Engineer: One target residue stands out to me: an aspartate on a helix, surrounded by phenylalanines. The target is a GLPGLI family protein, possibly a single domain of it, and the binder is a nanobody. Here are the two chains.
Target: MLRGTLYYIFFSFVISTAFYSTVYGQTKLSIDDKLLQDSIYKSNKKKVLNFSMKEFDALFFEYFEKKNDASLIMTKPQFYNYTVQIATFSDRLAALYPEQKQVAEENKARWLSESYEDYLEYKASQKK
Starting nanobody: QVQLVESGGGSVQAGGSLRLSCAASGQTSRIFKMGWFRQAPGKEREGVAALSTSSGRTYYADSVKGRFTVSLDNAKNTVYLQMNSLKPEDTALYYCAATSSFLIQLLVPSEYAYWGQGTQVTVSA

The two are predicted to dock like this:
């Protein structure tokens, strides 16, 4: 158990903590990918900010169903369509639950920082 | 604060069924997700199932899909895990977990803030 218990904590801490830096622990987003994310944000902002919790849960759970389906690889636009909308919902959560605003901002950054290349690496590890 | 108490663990033969319960108490109004996790000896804790308290939507690990069902009884503040067609590899200490965080990775233990003490499930061949 040399690093096992702390590995669990460190693994989660590294993945979930925007404070460390957007540079560490992620594949760098290209300018084209950032432009695509921005386009998806602008197209979906109004809808996402008006989601009910049920509507958001449908999107959120569908993302994990597709992400973890070994027979499916999402396209880059499909992938960012999920992660950008999930990230955008953070702004609504911050408004609804002001006591969680800092956590919501950190989660928004975390969801926007995951690149399509990170997703493809994850999918490659699933096929092993 | 939220307190979680599991029950319903035990020993069964392969192919059997068990129903686990997780009673939640305390400040449960801000709990947005609940989940079941398990840890076999010498292995890391892994996610089994997750449930949204807002919508009732559920998600399952591939290893348990079609065999396990998670459900919520709001009147009793209790989450259940119905485990059917049990296999020896399902042998583990089963934990109930809950979180007030909303945008969490569904089956990742570190995303959950509140944990029960666990209930043992042993499945013999």
Which residue is it, and what meets it?

Analyst: It is D57 of the target, with F56, F60, F61 and F64 close by. In the starting design, the binder's K33 forms a salt bridge with D57, and S52 and S55 hydrogen-bond to it. Numbers run sequentially along each chain, not by an antibody scheme. Both the structures and the outcomes we discuss are computed predictions, not measurements, so real binding is unknown.

Engineer: The starting design is the reference, then. Its F102, in CDR3, packs on the target's M53, F56, F89 and L93. Any binding benefit from F102->V?

Analyst: Yes, a predicted benefit, and this variant becomes the reference. V102 still packs on M53, F56 and L93, giving up only F89. A smaller greasy side chain probably suits this pocket better, even though R57 loses its salt bridge with E65.

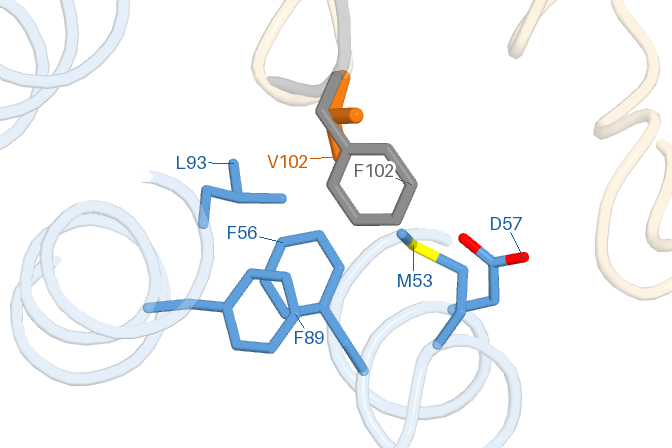
Close-up of F102->V, with the old side chain in gray, the new one in orange and target residues M53, F56, D57, F89 and L93 in blue. The close-ups each come from a single predicted structure, whose polar contacts are dashed; the discussion ignores those that don't recur across predictions.

Engineer: Next, F32->R/S55->D/R57->M. In the reference, F32 packs on M53 and Y97, S55 packs on K54 and D57 and hydrogen-bonds to D57, and R57 packs on A58 and F61. Is the effect on affinity positive, negative or null?

Analyst: Negative, by a large predicted margin, so the reference stays. The model can't place this variant reliably, which leaves no new contacts to read. An acid at 55 would put negative charge near D57, a plausible problem, but three mutations came together and none can be singled out.

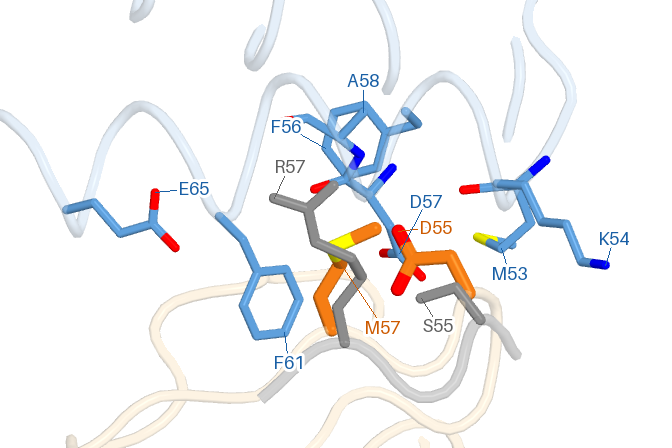
Close-up of S55->D and R57->M, the variant laid onto the earlier design's pose, near target residues K54, D57, A58, F61 and E65.

Engineer: Take position 32 alone. True or false: F32->I, which replaces the ring packing on M53 and Y97, makes the binder a weaker binder of the target.

Analyst: True, it is predicted to become weaker, and the reference holds. I32 keeps no lasting contact with the target. S54 gains a hydrogen bond to D57, but S100 loses its backbone hydrogen bond to Q100. Isoleucine has no aromatic ring to offer Y97, which is the likely cost.

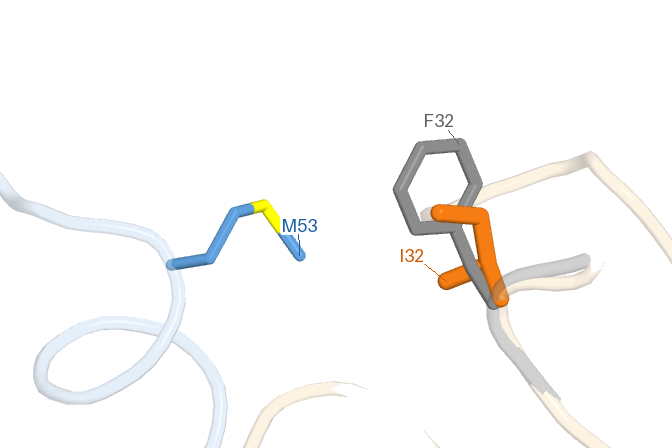
Close-up of F32->I, the old binder laid onto the new pose, with target residue M53.

Engineer: K33 packs on F60 and F61 in the reference. Would ordering K33->Y give me a better binder than I have now?

Analyst: No, a worse binder is expected, so K33 stays. Y33 packs on the same two phenylalanines. The visible loss is elsewhere: V102 lets go of M53 and F56. The cost may therefore be indirect, with the bulkier ring disturbing its neighbors.

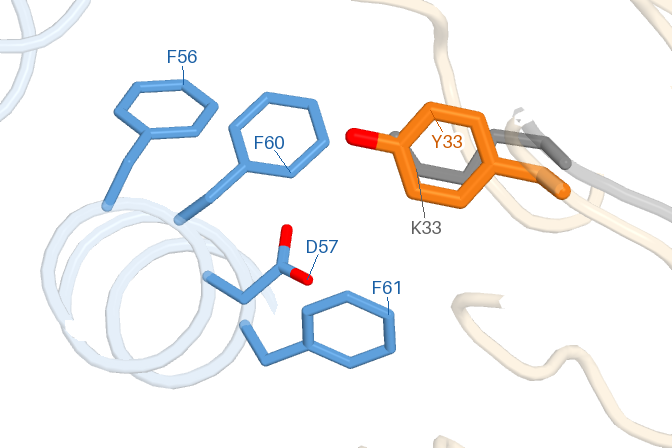
Close-up of K33->Y, with target residues F56, D57, F60 and F61.

Engineer: Now L103 in CDR3. It packs on F56, S90, L93, N107 and W111, and its backbone hydrogen-bonds to W111. Up, down or flat: binding after L103->F?

Analyst: Down, in the prediction, and the mutation is dropped. F103 keeps most of that packing and adds I86 and F89, but the backbone hydrogen bond to W111 goes, as does Y59's packing on F64. More contact does not mean a better fit here; the ring is probably too large for the spot.

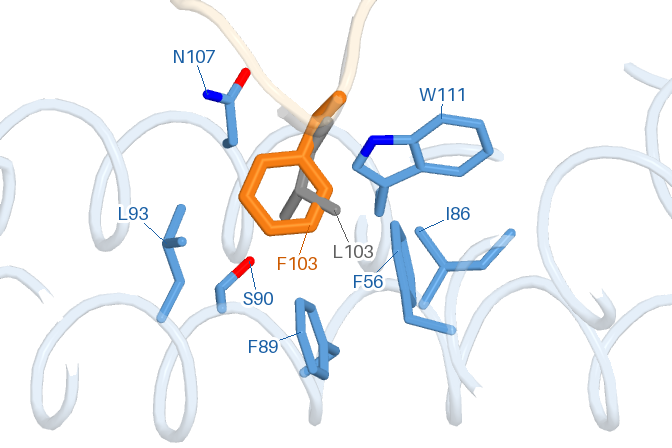
Close-up of L103->F, with target residues F56, I86, F89, S90, L93, N107 and W111.

Engineer: Any binding benefit from L103->W, with the same leucine contacts at stake?

Analyst: None. It's a predicted liability, and a large one, so L103 remains. W103 packs on S90, L93, A104, N107 and W111, hydrogen-bonds to S90, and makes a backbone hydrogen bond to R110. It loses F56, and S100 loses its backbone bond to Q100. Excess bulk is again the likely reason.

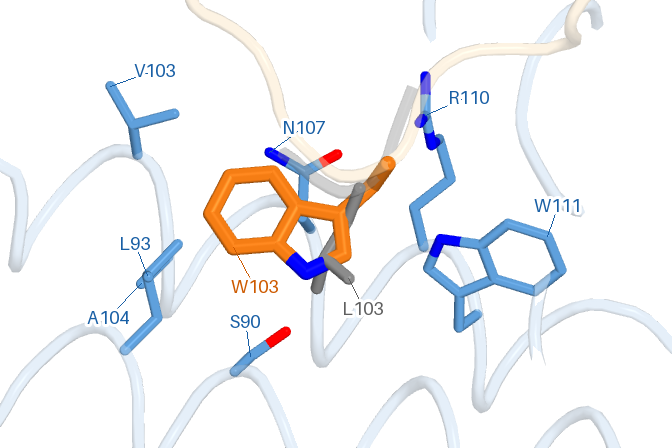
Close-up of L103->W, with target residues S90, L93, A104, N107, R110 and W111.

Engineer: Back to 102, where V102 packs on M53, F56 and L93. Is the effect of V102->W on affinity positive, negative or null?

Analyst: Negative, as predicted, and V102 is retained. W102 holds on to L93 but swaps M53 and F56 for Y97, Q100 and A104. R57 regains its salt bridge with E65, which evidently doesn't compensate. The indole looks too big to sit where valine does.

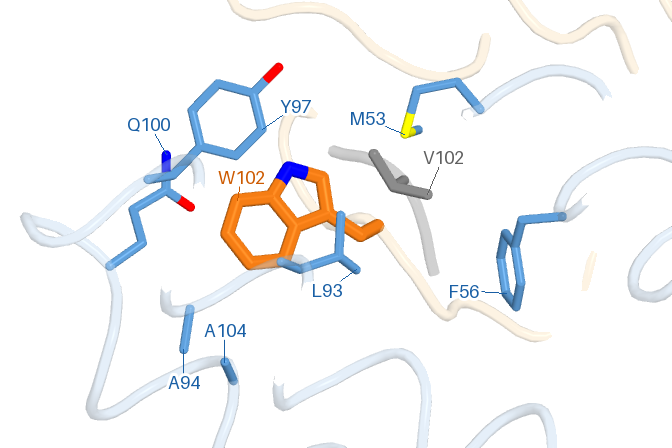
Close-up of V102->W, with target residues M53, F56, L93, Y97, Q100 and A104.

Engineer: Q105 packs on F64. True or false: Q105->A makes the binder a weaker binder of the target.

Analyst: True, it is predicted to be weaker, and the reference is unchanged. A105 still packs on F64, so the contact list doesn't explain the drop. The shorter side chain may simply cover less of that ring.

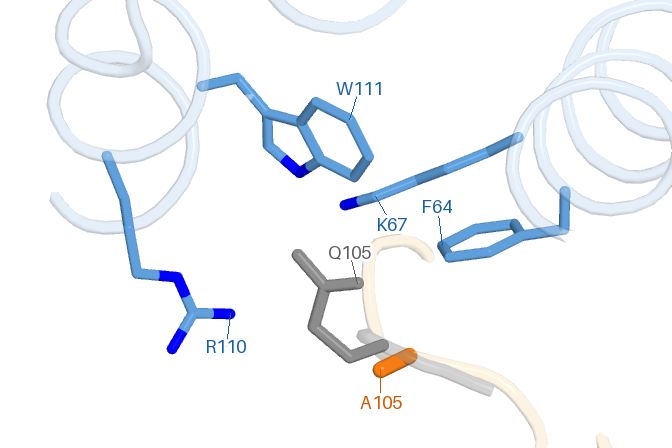
Close-up of Q105->A, with target residues F64, K67, R110 and W111.

Engineer: E111 forms a salt bridge with the target's R110. Would ordering E111->P give me a better binder than I have now?

Analyst: No, a much worse binder is predicted, so E111 stays. The variant has no dependable modelled pose. Proline carries no charge and cannot replace the salt bridge, which is the simplest explanation.

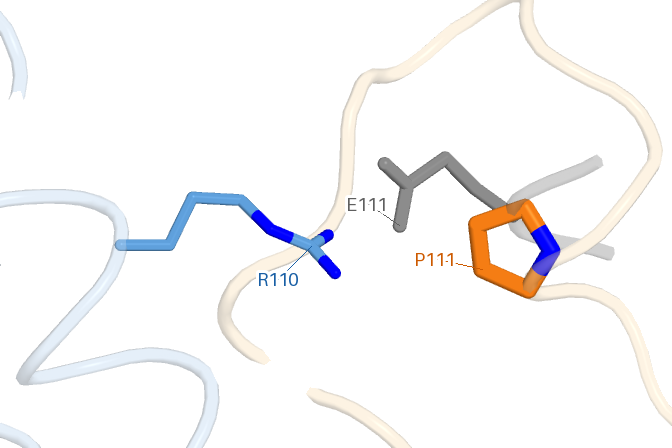
Close-up of E111->P, with target residue R110.

Engineer: In CDR2, Y59 packs on F61, F64 and E65 and hydrogen-bonds to N68. Up, down or flat: binding after Y59->S?

Analyst: Down, and steeply, in the prediction; the tyrosine is kept. The placement of this variant is too uncertain to list contacts. Serine is polar but small and has no ring to set against F61 and F64, a likely reason for the fall.

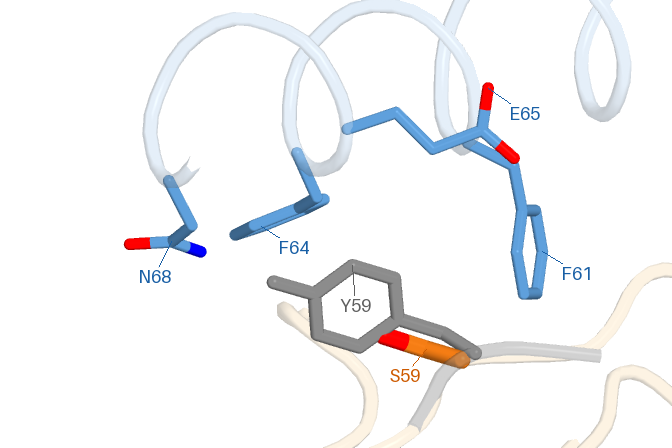
Close-up of Y59->S, the variant laid onto the earlier design's pose, with target residues F61, F64, E65 and N68.

Engineer: Any binding benefit from Y59->E, then, which gives up the same tyrosine contacts for a longer, charged side chain?

Analyst: None. It's another large predicted liability, and the reference stands. Here too the modelled pose can't be trusted. Glutamate lacks the ring as well, and its negative charge would probably be unwelcome near the target's E65.

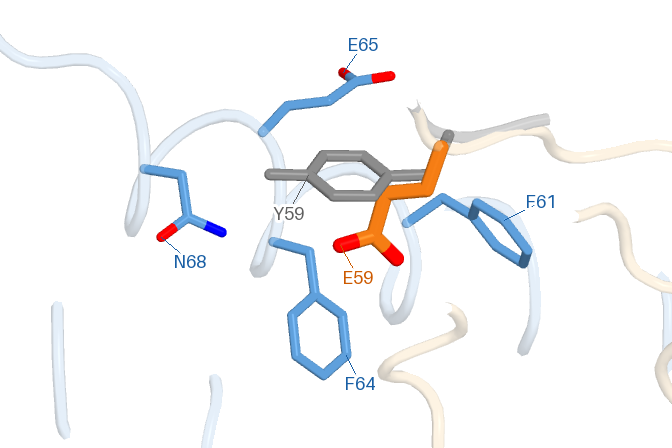
Close-up of Y59->E, the variant laid onto the earlier design's pose, with target residues F61, F64, E65 and N68.

Engineer: Now a triple, F32->L/S54->L/Y59->R. F32 packs on M53 and Y97, S54 packs on M53, and Y59 has the contacts we just covered. Is the effect on affinity positive, negative or null?

Analyst: Negative, with a large predicted loss, and none of the three is carried forward. The model settles on no reliable pose. Two aromatic rings disappear at once, which may matter, but the variant can't say which mutation does the damage.

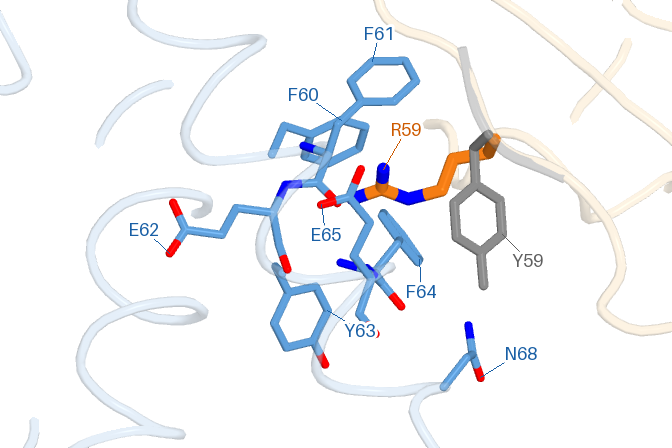
Close-up of Y59->R, the variant laid onto the earlier design's pose, with target residues F60, F61, F64, E65 and N68.

Engineer: I104 makes only slight contact with F60 and F64. True or false: I104->L makes the binder a weaker binder of the target.

Analyst: True, it is predicted to become far weaker, so I104 stays. L104 has equally slight contact, now with F60, N107 and R110. Those contacts don't account for so large a drop from so conservative a mutation.

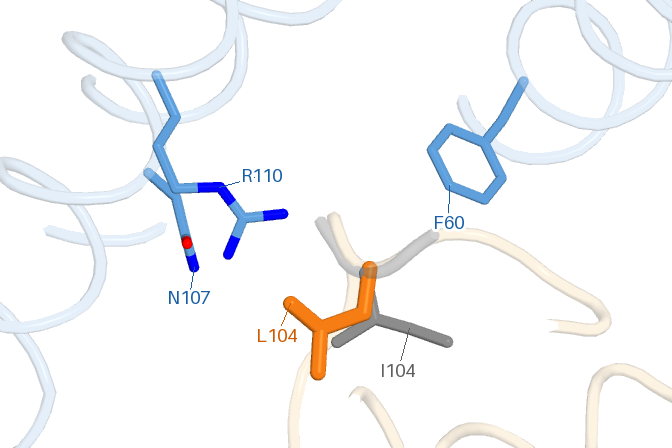
Close-up of I104->L, with target residues F60, N107 and R110.

Engineer: S29, in CDR1, has no lasting contact with the target. Would ordering S29->V give me a better binder than I have now?

Analyst: Yes, a better binder is predicted, and V29 joins V102 in the reference. V29 doesn't hold on to the target either, so the contacts leave the gain unexplained.

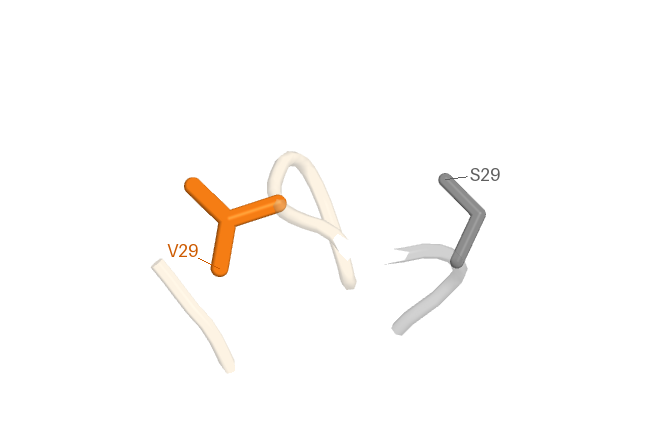
Close-up of S29->V, the old binder laid onto the new pose, with no target residue near enough to be drawn.

Engineer: With V29 in place, I104 lightly touches F60, F64 and R110. Up, down or flat: binding after I104->L on this new reference?

Analyst: Down, again by a large predicted margin, and I104 is kept. L104 only grazes F60 and F64, while L103 gains packing on L93. As before, the contacts don't explain the size of the loss.

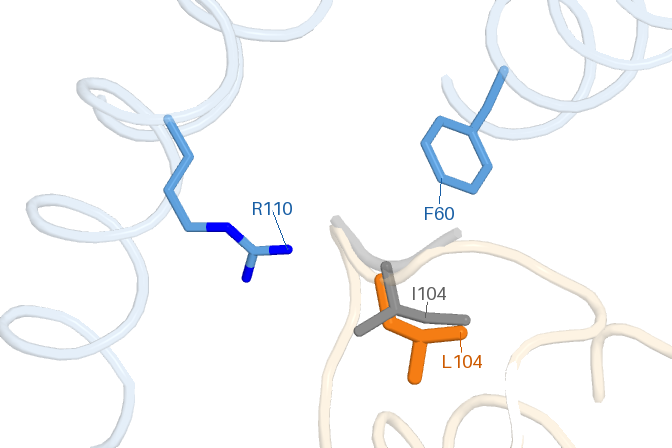
Close-up of I104->L in the V29 background, with target residues F60 and R110.

Engineer: Any binding benefit from R30->T/K33->Y/I104->G? R30 packs on Y97 and has a salt bridge with E99, K33 packs on F60 and F61, and I104 has those light contacts.

Analyst: None. It's a predicted liability, and the reference remains. Y33 keeps both phenylalanines and adds a hydrogen bond to D57, but T30 only brushes Y97 and Q100, and G104 makes slight contact with F64, R110 and W111. L103 also loses F56, S90 and N107. Losing the charge at 30 may contribute, though the mutations can't be separated.

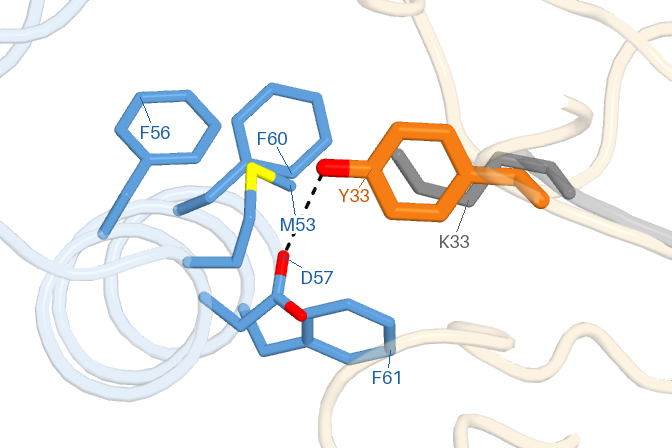
Close-up of K33->Y within the triple variant, with target residues M53, F56, D57, F60 and F61.

Engineer: What about K33->A/V102->F/I104->G? K33 packs on F60 and F61, V102 on M53, F56 and L93, and I104 touches lightly. Is the effect on affinity positive, negative or null?

Analyst: Negative, with a large predicted drop, so all three are rejected. No pose is reliable enough to read. F102 restores the bulk that valine had removed, a possible factor, but the blame can't be divided.

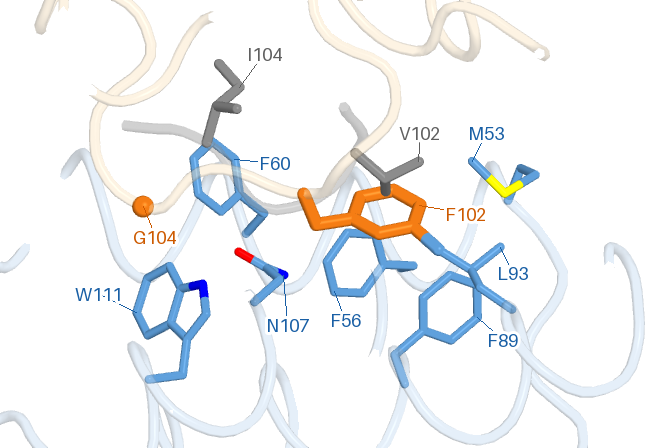
Close-up of V102->F and I104->G, with target residues M53, F56, F60, L93, N107 and W111.

Engineer: Then K33->Y/L103->M/I104->L. K33 packs on F60 and F61. L103 packs on F56, S90 and N107, with backbone hydrogen bonds to R110 and W111. I104 only grazes F60, F64 and R110. True or false: this makes the binder a weaker binder of the target.

Analyst: False, it is predicted to become a stronger binder, and all three mutations enter the reference. Y33 packs on F60 and F61 and hydrogen-bonds to D57. L104 now packs firmly on R110, W111 and E114, while M103 has only slight contact. S101 gains a hydrogen bond to N107. The leucine seems to take over as the greasy contact near W111, but the benefit belongs to the combination.

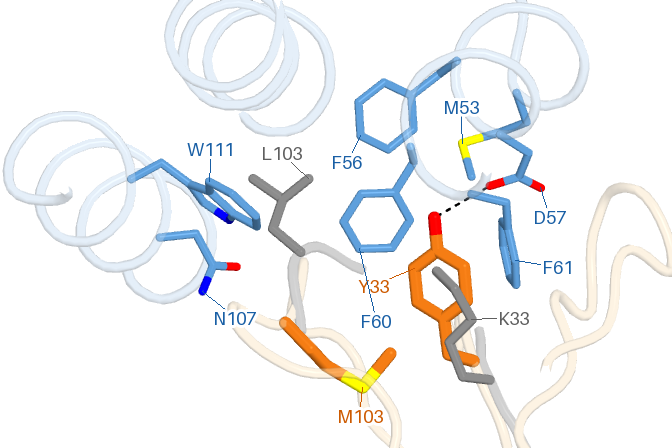
Close-up of K33->Y and L103->M, with target residues F56, D57, F60, F61, N107 and W111.

Engineer: So what is the best design overall, and how does it compare with the start?

Analyst: It is that variant, carrying S29->V, K33->Y, F102->V, L103->M and I104->L. It is predicted to be far better than the starting design, with a confidently modelled interface.
Best design: QVQLVESGGGSVQAGGSLRLSCAASGQTVRIFYMGWFRQAPGKEREGVAALSTSSGRTYYADSVKGRFTVSLDNAKNTVYLQMNSLKPEDTALYYCAATSSVMLQLLVPSEYAYWGQGTQVTVSA

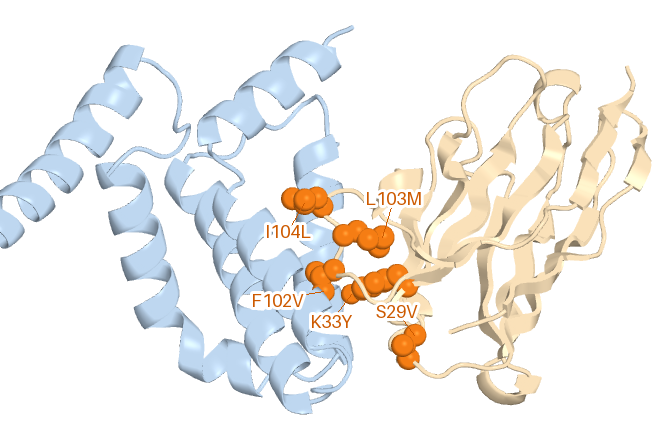
The whole final complex, with the target in pale blue, the binder in pale orange and the side chains that differ from the start as orange spheres.

Engineer: What does this target want from a binder?

Analyst: The predictions favor an aromatic, polar-edged surface against the phenylalanine helix. Y59 is the clearest case: it packs on F61 and F64 and hydrogen-bonds to N68, and serine or glutamate there costs a great deal. Position 32 favors phenylalanine over isoleucine, facing M53, L93 and Y97. Around D57, S52 and S55 supply hydrogen bonds, though neither was tested alone.

In CDR3, position 102 favors a compact greasy valine over phenylalanine or tryptophan. E111 should keep its negative charge for R110, and Q105 is better left than cut to alanine. At 103, avoid large aromatic rings.

Engineer: And positions 33, 103 and 104 together?

Analyst: Treat them as a set. Tyrosine at 33 is predicted to hurt alone, and leucine at 104 hurts badly alone, yet both sit in the best design alongside M103. A mutation that fails by itself can still work with the right partners. V29 is also favored, for reasons the contacts don't show. Above all, avoid adding bulk where CDR3 is already snug, removing the ring at 59, or losing the charge that meets R110.